Mutations in a nanobody designed against bacterial thioredoxin 1

The starting design is a 118-residue nanobody (VHH) that sits against bacterial thioredoxin 1 using its three CDR loops and part of its framework. None of the binders described here has been made or assayed, and all structures and binding effects are predictions. Residues are numbered sequentially along each chain, not by an antibody scheme.

Target sequence: MAMEQRYDEQQPAREDIDSLDGPVVLDFGTNWCGYCQASRGPVEEALADFPQVRHVMVEDGRGRPLGRSFGVKLWPTLVFLRDGQEVARLVRPTDPGAVRTALAGLGAGSASTD

Starting design: QWQLVESGGGLVQAGGSLRLSCTASGFTISRFAMGWYRQTAGNEREWVAFIDIDGRAYYADSVKGRFTISRDNAKNTVYLQMNSLKPEDTAVYYCATEPPTRDSEPSWGQGTPVTVSS

Computed backbone of the complex, before any changes:
């Protein structure tokens, strides 16, 4: 059974997002958006391998400042944050491999031996 | 000015088929991705199917294999072919545009009711 995940109408303030610690994916879209629905499967598949990553789904649209502050123009847009800093983004992802690569890039605390 | 009008709904026995149409006026659908949604009383609208401008189609798991979305840009129309209908498919069906930017709003039709009897 797919989990019901929804874009939240309540918007975090930008300063609250900038203050987050650890790996976060901001996912901007709407609950009616077809591209958002098409991306849900690939995104959920990839996130299953990264339970430490927070997936924050924020409803975007007219009069909604958070998505505008990240320059979001199309839905869905996934913004990958490490300690509040954007390190990557994906627009309309349909390939779970691309999502996994971006998630791995959040540096899931990987202890590099190099 | 922009309008979407759904048609083709009705009463059908389980296992039957219906073809819904959604015709646009006041704009050309060729520049929009289009979707079908459905709603039962007291519930939020549920996504059913989506077709992008390149003709790629996507479906909710509950309808995959039974429903087919298509577009005919020359007729300014989107279709939903519904086969192997179940009572659970009973709803009002709506078509909608995907807005081209975050600053746009979707256009919705008025809906066409579908009732699937057992």
């Amino acid at each position: 059974m797919a989990m019901e995940q929804r874009y939240d109408e309540q918007q975090p303030a930008r300063e609250d997002i900038d203050s987050l610690d650890g790996p976060v994916v901001l996912d901007f879209g709407t609950n009616w958006c077809g591209y958002c629905q098409a991306s849900r499967g690939p995104v959920e598949e990839a996130l299953a391998d990264f339970p430490q990553v927070r997936h924050v789904m924020v409803e975007d649209g007219r009069g909604r400042p958070l998505g505008r502050s990240f320059g979001v123009k199309l839905w869905p847009t996934l913004v990958f944050l490490r300690d509040g800093q954007e390190v990557a983004r994906l627009v309309r992802p349909t390939d779970p491999g691309a999502v996994r690569t971006a998630l791995a890039g959040l540096g899931a605390g990987s202890a590099s031996t190099d | 000015q922009w309008q979407l009008v759904e048609s083709g709904g009705g009463l059908v026995q389980a296992g039957g088929s219906l073809r819904l149409s959604c015709t646009a006026s006041g704009f050309t659908i060729s520049r929009f991705a289009m979707g079908w949604y459905r709603q039962t009383a007291g519930n939020e609208r549920e996504w059913v199917a989506f077709i992008d401008i390149d003709g790629r189609a996507y479906y909710a798991d509950s309808v995959k294999g039974r429903f087919t979305i298509s577009r005919d840009n020359a007729k300014n129309t989107v279709y939903l072919q519904m086969n192997s209908l179940k009572p659970e498919d009973t709803a009002v069906y709506y078509c909608a545009t995907e807005p081209p930017t975050r600053d746009s709003e979707p256009s919705w039709g008025q809906g066409t009711p579908v009732t699937v009897s057992s």

One part of the interface surrounds target residues W32 to A38. Binder Y37, P99 and P106 lie against target W32, while binder A33, F50, D52 and E98 gather around target Y35. Binder W47 and Y58 meet target Q37 and A38, respectively. In a second area, CDR3 residues R102 and D103 reach a patch that includes target D60, R62, R68, K73 and W75. Framework E44 also forms a salt bridge with target R6.

Each mutant of the binder is compared with the parent sequence, meaning the best design up to that point.

(1) A33P places proline in CDR1, where alanine rests against target Y35. Predicted binding is essentially unchanged, and the parent sequence is kept. Proline maintains the Y35 contact. Elsewhere, binder E98 gains contact with target W32, while binder R102 loses hydrogen bonds to the backbone of target G61 and R64.

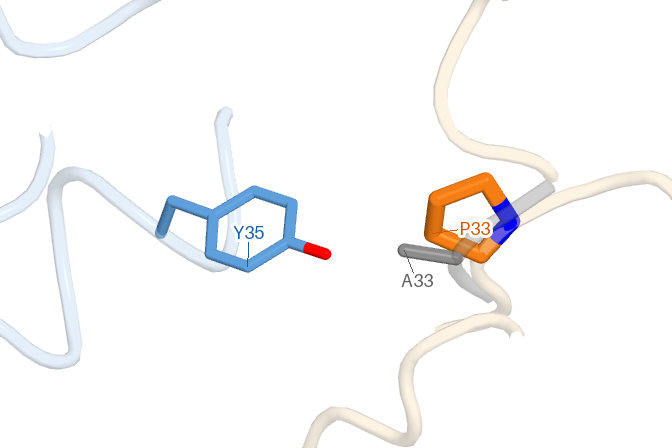
A33P beside target Y35, with the old side chain in gray, the new one in orange and the target in blue. Each close-up shows one of several predicted models, with close polar atoms joined by dashes; the text follows the consensus of the predictions, so the two can differ.

(2) F50Y adds a hydroxyl to the CDR2 phenylalanine that lies against target G34 and Y35. The mutation is predicted to weaken binding greatly and is discarded. The mutant cannot be placed reliably on the target, so its contacts are unknown. One possibility is that the site has no room for a polar group at the tip of a rigid ring.

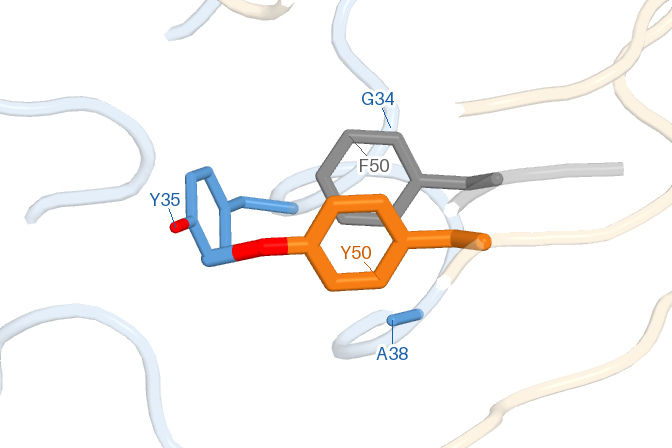
F50Y with target G34, Y35 and A38.

(3) A33G removes the methyl group through which this CDR1 position touches target Y35. The predicted effect is neutral, so alanine stays. Glycine makes no consistent target contact, and binder E98 loses its contacts with target C33, G34 and Y35. The contacts do not explain why these losses are tolerated.

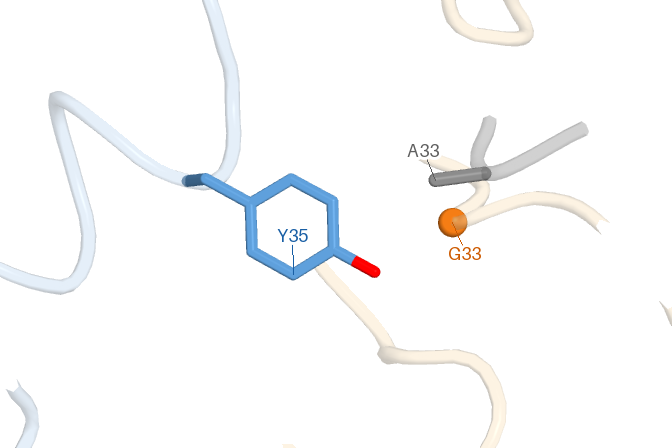
A33G beside target Y35.

(4) F50M exchanges the CDR2 ring against target G34 and Y35 for a flexible, unbranched side chain. This is predicted to strengthen binding, and the mutant becomes the parent sequence. Methionine keeps both contacts. Binder Y37 gains a hydrogen bond to the target G34 backbone, and binder W47 and T101 gain contact with target G34 and L74, respectively. Packing is lost between binder Y37 and target W32, and between binder E98 and target C33. Methionine may adapt to the helix surface better than a ring, letting its neighbors settle around target G34.

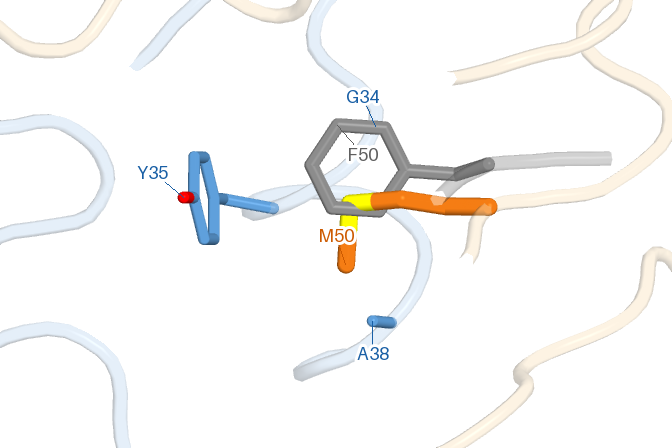
F50M with target G34, Y35 and A38.

(5) R102W replaces a CDR3 arginine that forms a salt bridge with target D60 and hydrogen bonds with the backbone of target G61, V72 and K73. The arginine also lies against target R68, V72, K73 and W75, close to the positive charge of R68. The mutation is predicted to strengthen binding and is carried forward. Tryptophan covers target G61, R62, R68, K73 and W75 and keeps the backbone bond to K73. Broad packing and relief of charge repulsion probably outweigh the loss of the D60 salt bridge and of another between binder D103 and target R68.

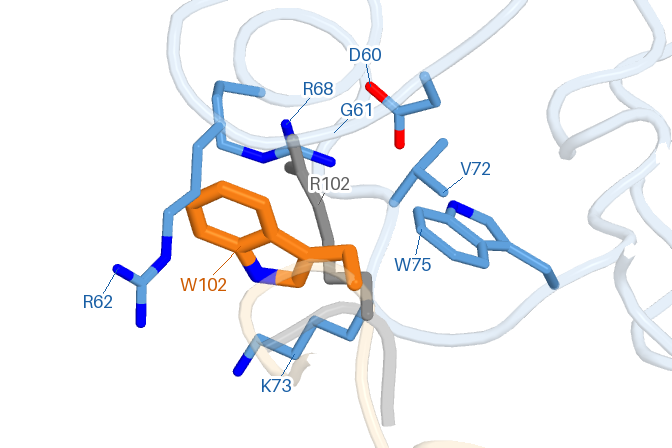
R102W among target D60, G61, R62, R68, V72, K73 and W75.

(6) P100A alters a CDR3 proline that only grazes target L74 and R92. Binding is predicted to stay about the same, and the parent sequence is retained. Alanine is just as loosely associated with those residues, which suggests that the proline ring contributes little here.

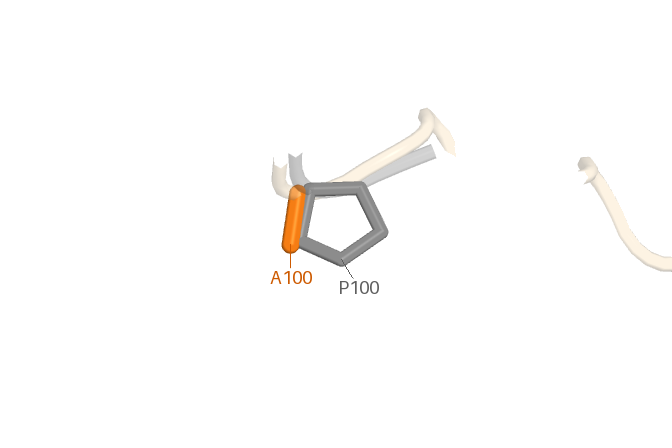
P100A, with no target residue near enough to be drawn.

(7) Y58V shortens the CDR2 side chain that spans target A38 and T94. The change is predicted to weaken binding and is not adopted. Valine still meets A38 but loses T94, probably because it lacks the reach of the aromatic ring.

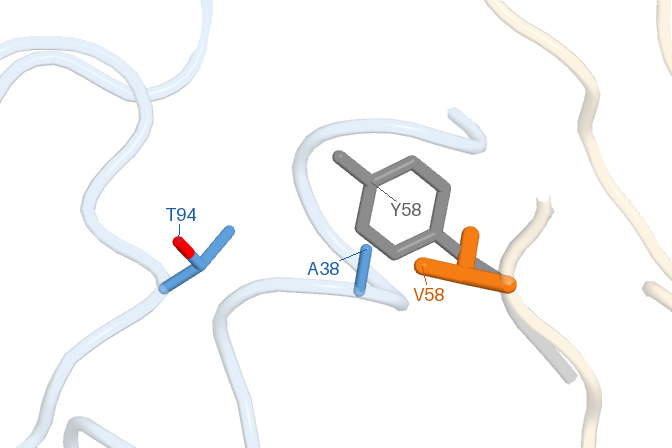
Y58V with target A38 and T94.

(8) P99G removes the CDR3 proline ring that rests on target W32. A large weakening of binding is predicted, so proline stays. The glycine backbone forms a hydrogen bond with target R92, but the W32 contact disappears. Lost packing and a more flexible loop may together cost much more than the new bond returns.

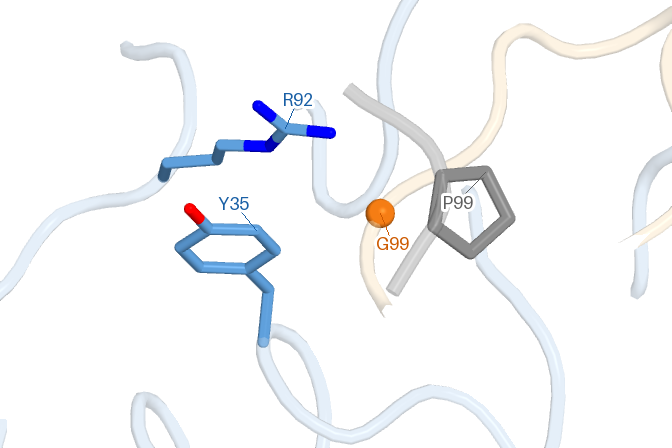
P99G with target Y35 and R92, the old binder superimposed on the new pose.

(9) P100G puts glycine in place of the next proline, which makes only marginal contact with target L74 and R92. The mutation is predicted to strengthen binding and joins F50M and R102W in the parent sequence. The glycine backbone hydrogen-bonds to the backbone of target W75 and to target R92. Binder P99 trades its contact with target W32 for a backbone bond to R92, and binder T101 comes to rest on target L74. Since alanine brings no such gain, the loop probably needs glycine's small size or unusual backbone angles to approach this closely.

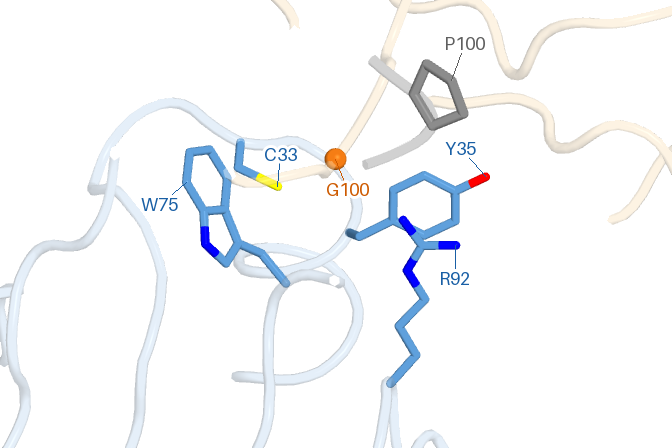
P100G with target C33, Y35, W75 and R92, the old binder superimposed on the new pose.

(10) A33W introduces a bulky indole where the CDR1 alanine touches target Y35. It is predicted to weaken binding sharply and is dropped. Tryptophan contacts target C33, G34 and Y35, and binder W47 and D52 pick up target A38 and Y35, respectively. However, binder W47 and E98 lose their hold on target G34, and binder P99 loses its bond to target R92. The large ring appears to gain its contacts by displacing more useful ones.

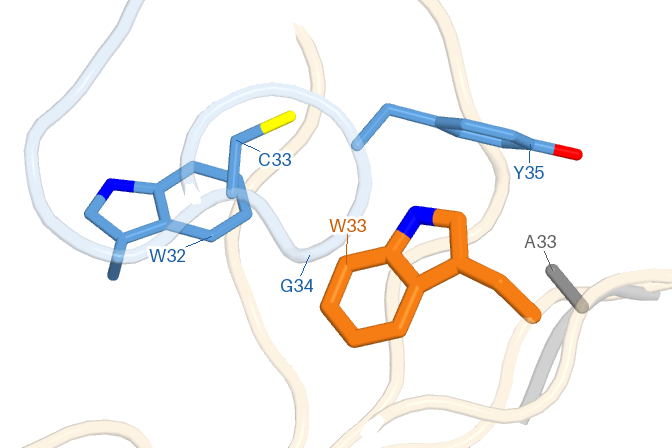
A33W with target W32, C33, G34 and Y35.

(11) T101H substitutes histidine for the CDR3 threonine lying against target L74. No appreciable change in binding is predicted, and threonine is kept. Histidine preserves the L74 contact, and binder D103 gains a salt bridge with target R62. That bridge may add little, as is common when water competes for charged groups.

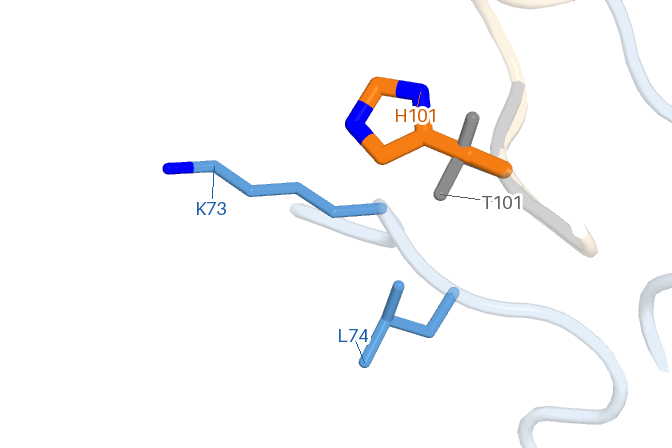
T101H beside target K73 and L74.

(12) Y58L puts leucine in place of the CDR2 tyrosine that contacts target A38 and T94. Binding is predicted to weaken, and the parent sequence stands. Like valine, leucine retains only A38. Binder W47 gains contact with that residue too, but binder A33 leaves target Y35 and binder P99 loses its bond to target R92. Both aliphatic mutants suggest that hydrophobicity cannot replace the reach to T94.

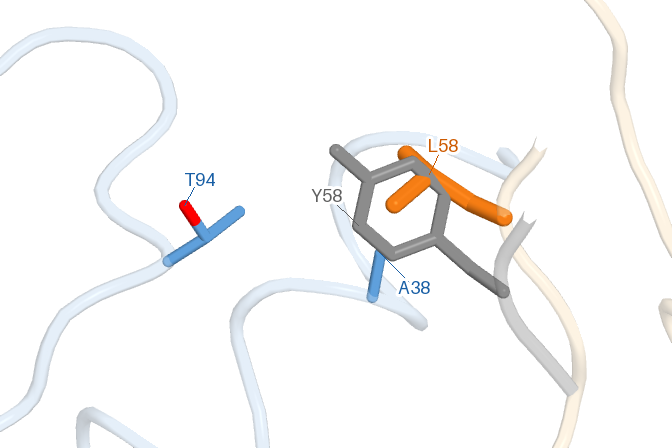
Y58L with target A38 and T94.

(13) G100D adds a short acidic side chain to the CDR3 glycine whose backbone bonds to target W75 and R92. The mutation is predicted to weaken binding and is set aside. Aspartate loses those bonds and merely brushes target K73, L74 and R92, forming no salt bridge. Binder P99 returns to target W32, and binder T101 leaves target L74. A side chain here seems to undo the close approach that glycine allows.

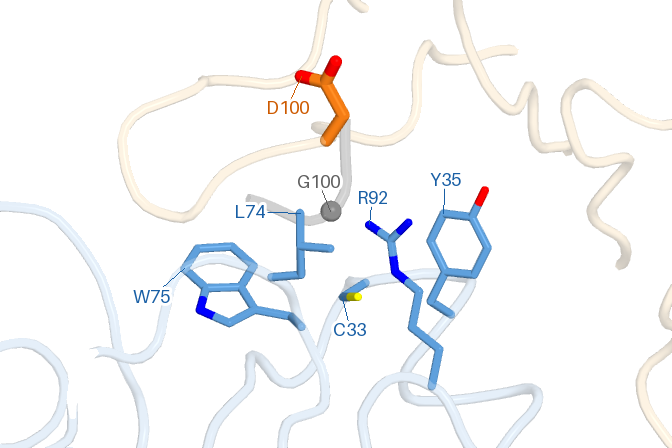
G100D with target C33, Y35, L74, W75 and R92.

(14) T101Y places a phenol ring in CDR3 where threonine contacts target L74. This is predicted to weaken binding, so threonine remains. Tyrosine touches both target K73 and L74, and binder P99 regains target W32. These added contacts do not account for the result, and the tolerance of histidine argues against a simple ban on rings.

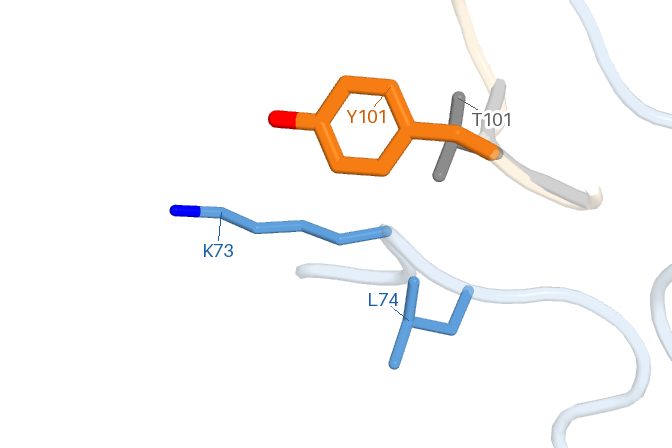
T101Y beside target K73 and L74.

(15) P99G is now made next to G100, in a parent sequence where the proline backbone hydrogen-bonds to target R92. The mutation is predicted to weaken binding severely and is not retained. Glycine only skims target Y35 and R92, and binder W102 loses target G61, although binder D103 gains packing against target R62. Glycine is thus disfavored whether the proline it replaces contacts W32 or R92, which points to a role for proline in holding the shape of CDR3.

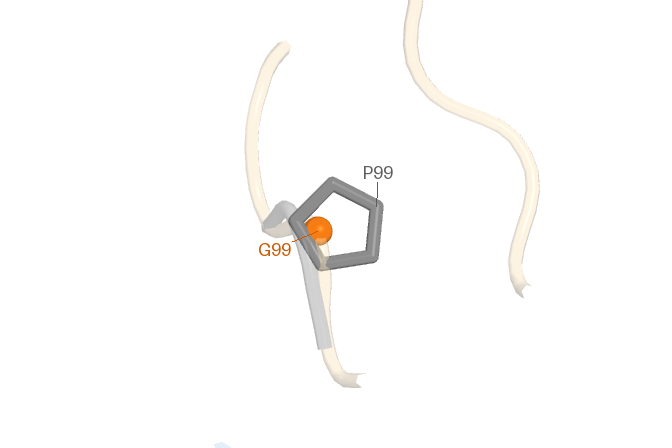
P99G, with no target residue close enough to be shown.

(16) A33V puts a branched side chain in place of the CDR1 methyl group against target Y35. Binding is predicted to weaken greatly, and alanine is kept. Valine makes only faint contact with Y35, which binder E98 now touches. These small shifts do not explain so large an effect. Taken with tryptophan, and with the tolerance of glycine and proline in the starting design, the result suggests little room for bulk projecting from the backbone.

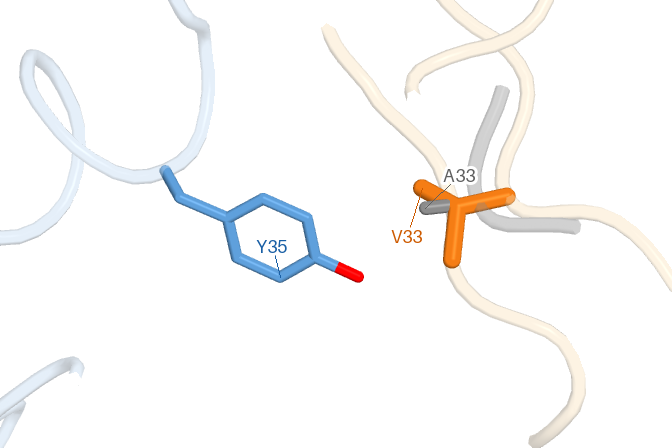
A33V beside target Y35.

(17) E98M replaces the CDR3 glutamate that hydrogen-bonds to the backbone of target G34 with a nonpolar residue of similar length. The mutation is predicted to weaken binding by a wide margin and is discarded. Methionine has only glancing contact with target W32, G34 and Y35. Binder P99 shifts from target R92 to W32, and binder W102 loses target G61. The carboxylate probably anchors the loop, since backbone NH groups at the start of a helix are good partners for a negative charge.

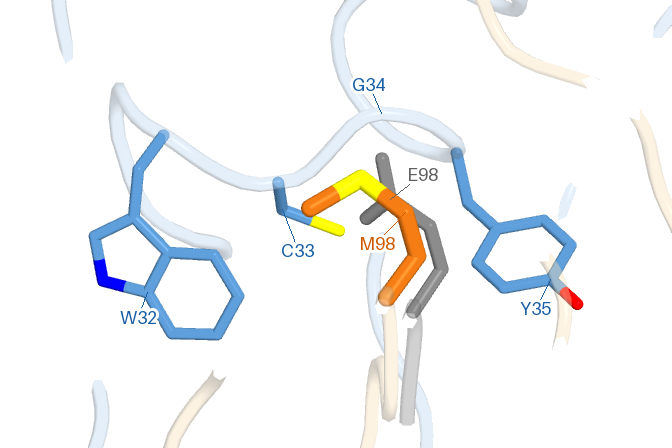
E98M with target W32, C33, G34 and Y35.

(18) G100E introduces a longer acidic side chain at the glycine that bonds to target W75 and R92. It is predicted to weaken binding, leaving the parent sequence unchanged. Glutamate loses the backbone bonds and scarcely reaches target L74 and R92. Binder P99 regains target W32, and binder E105 forms a salt bridge with target R62. As with aspartate, the likely cost is the loss of close backbone pairing.

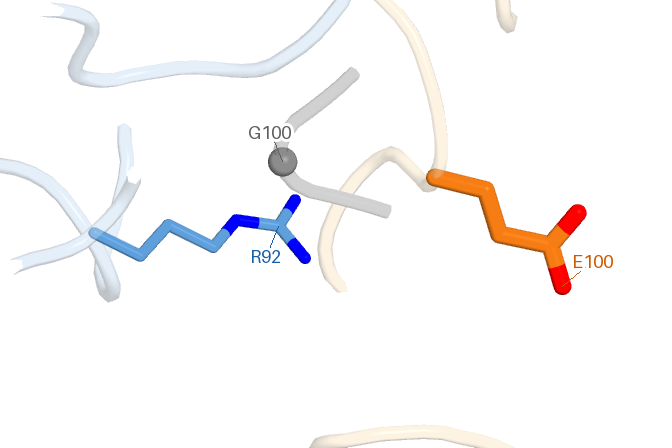
G100E with target R92, the old binder superimposed on the new pose.

The best design overall is F50M+R102W+P100G. It is predicted to bind far more strongly than the starting design, and its interface is modelled with confidence.

Final design: QWQLVESGGGLVQAGGSLRLSCTASGFTISRFAMGWYRQTAGNEREWVAMIDIDGRAYYADSVKGRFTISRDNAKNTVYLQMNSLKPEDTAVYYCATEPGTWDSEPSWGQGTPVTVSS

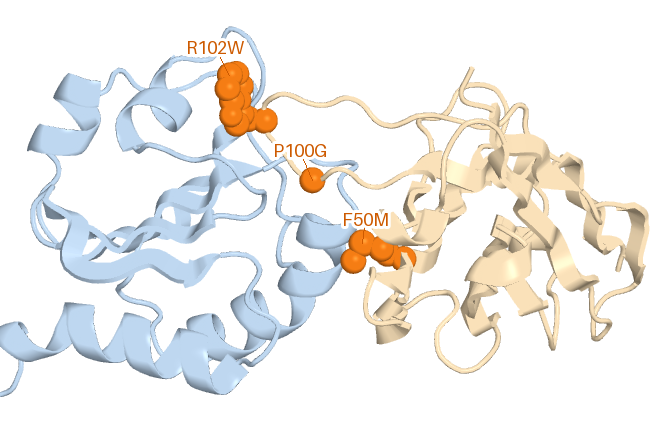
The whole final complex, with the target in pale blue, the binder in pale orange and the side chains that differ from the start as orange spheres.

Around target W32 to A38, the predictions favor a close, uncrowded fit. The binder does best with a compact residue such as alanine at 33, flexible methionine at 50, a hydrogen-bond-accepting glutamate at 98, and a tyrosine at 58 that reaches both target A38 and T94. Binder Y37, W47 and P106 complete this surface, although no mutant tests their contribution.

In the rest of CDR3, the predictions favor rigid proline at 99 followed by glycine at 100, which brings the backbone to target W75 and R92. Threonine or histidine at 101 suits target L74. At 102, a large neutral aromatic is preferred to arginine on the largely basic patch formed by target G61, R62, R68, K73 and W75.

The predictions argue against valine or tryptophan at binder position 33, tyrosine at 50 or 101, shorter aliphatic residues at 58, methionine at 98, glycine at 99 and acidic residues at 100. Extra contacts alone do not improve predicted binding, particularly when they come at the expense of hydrogen bonds to target G34, W75 and R92.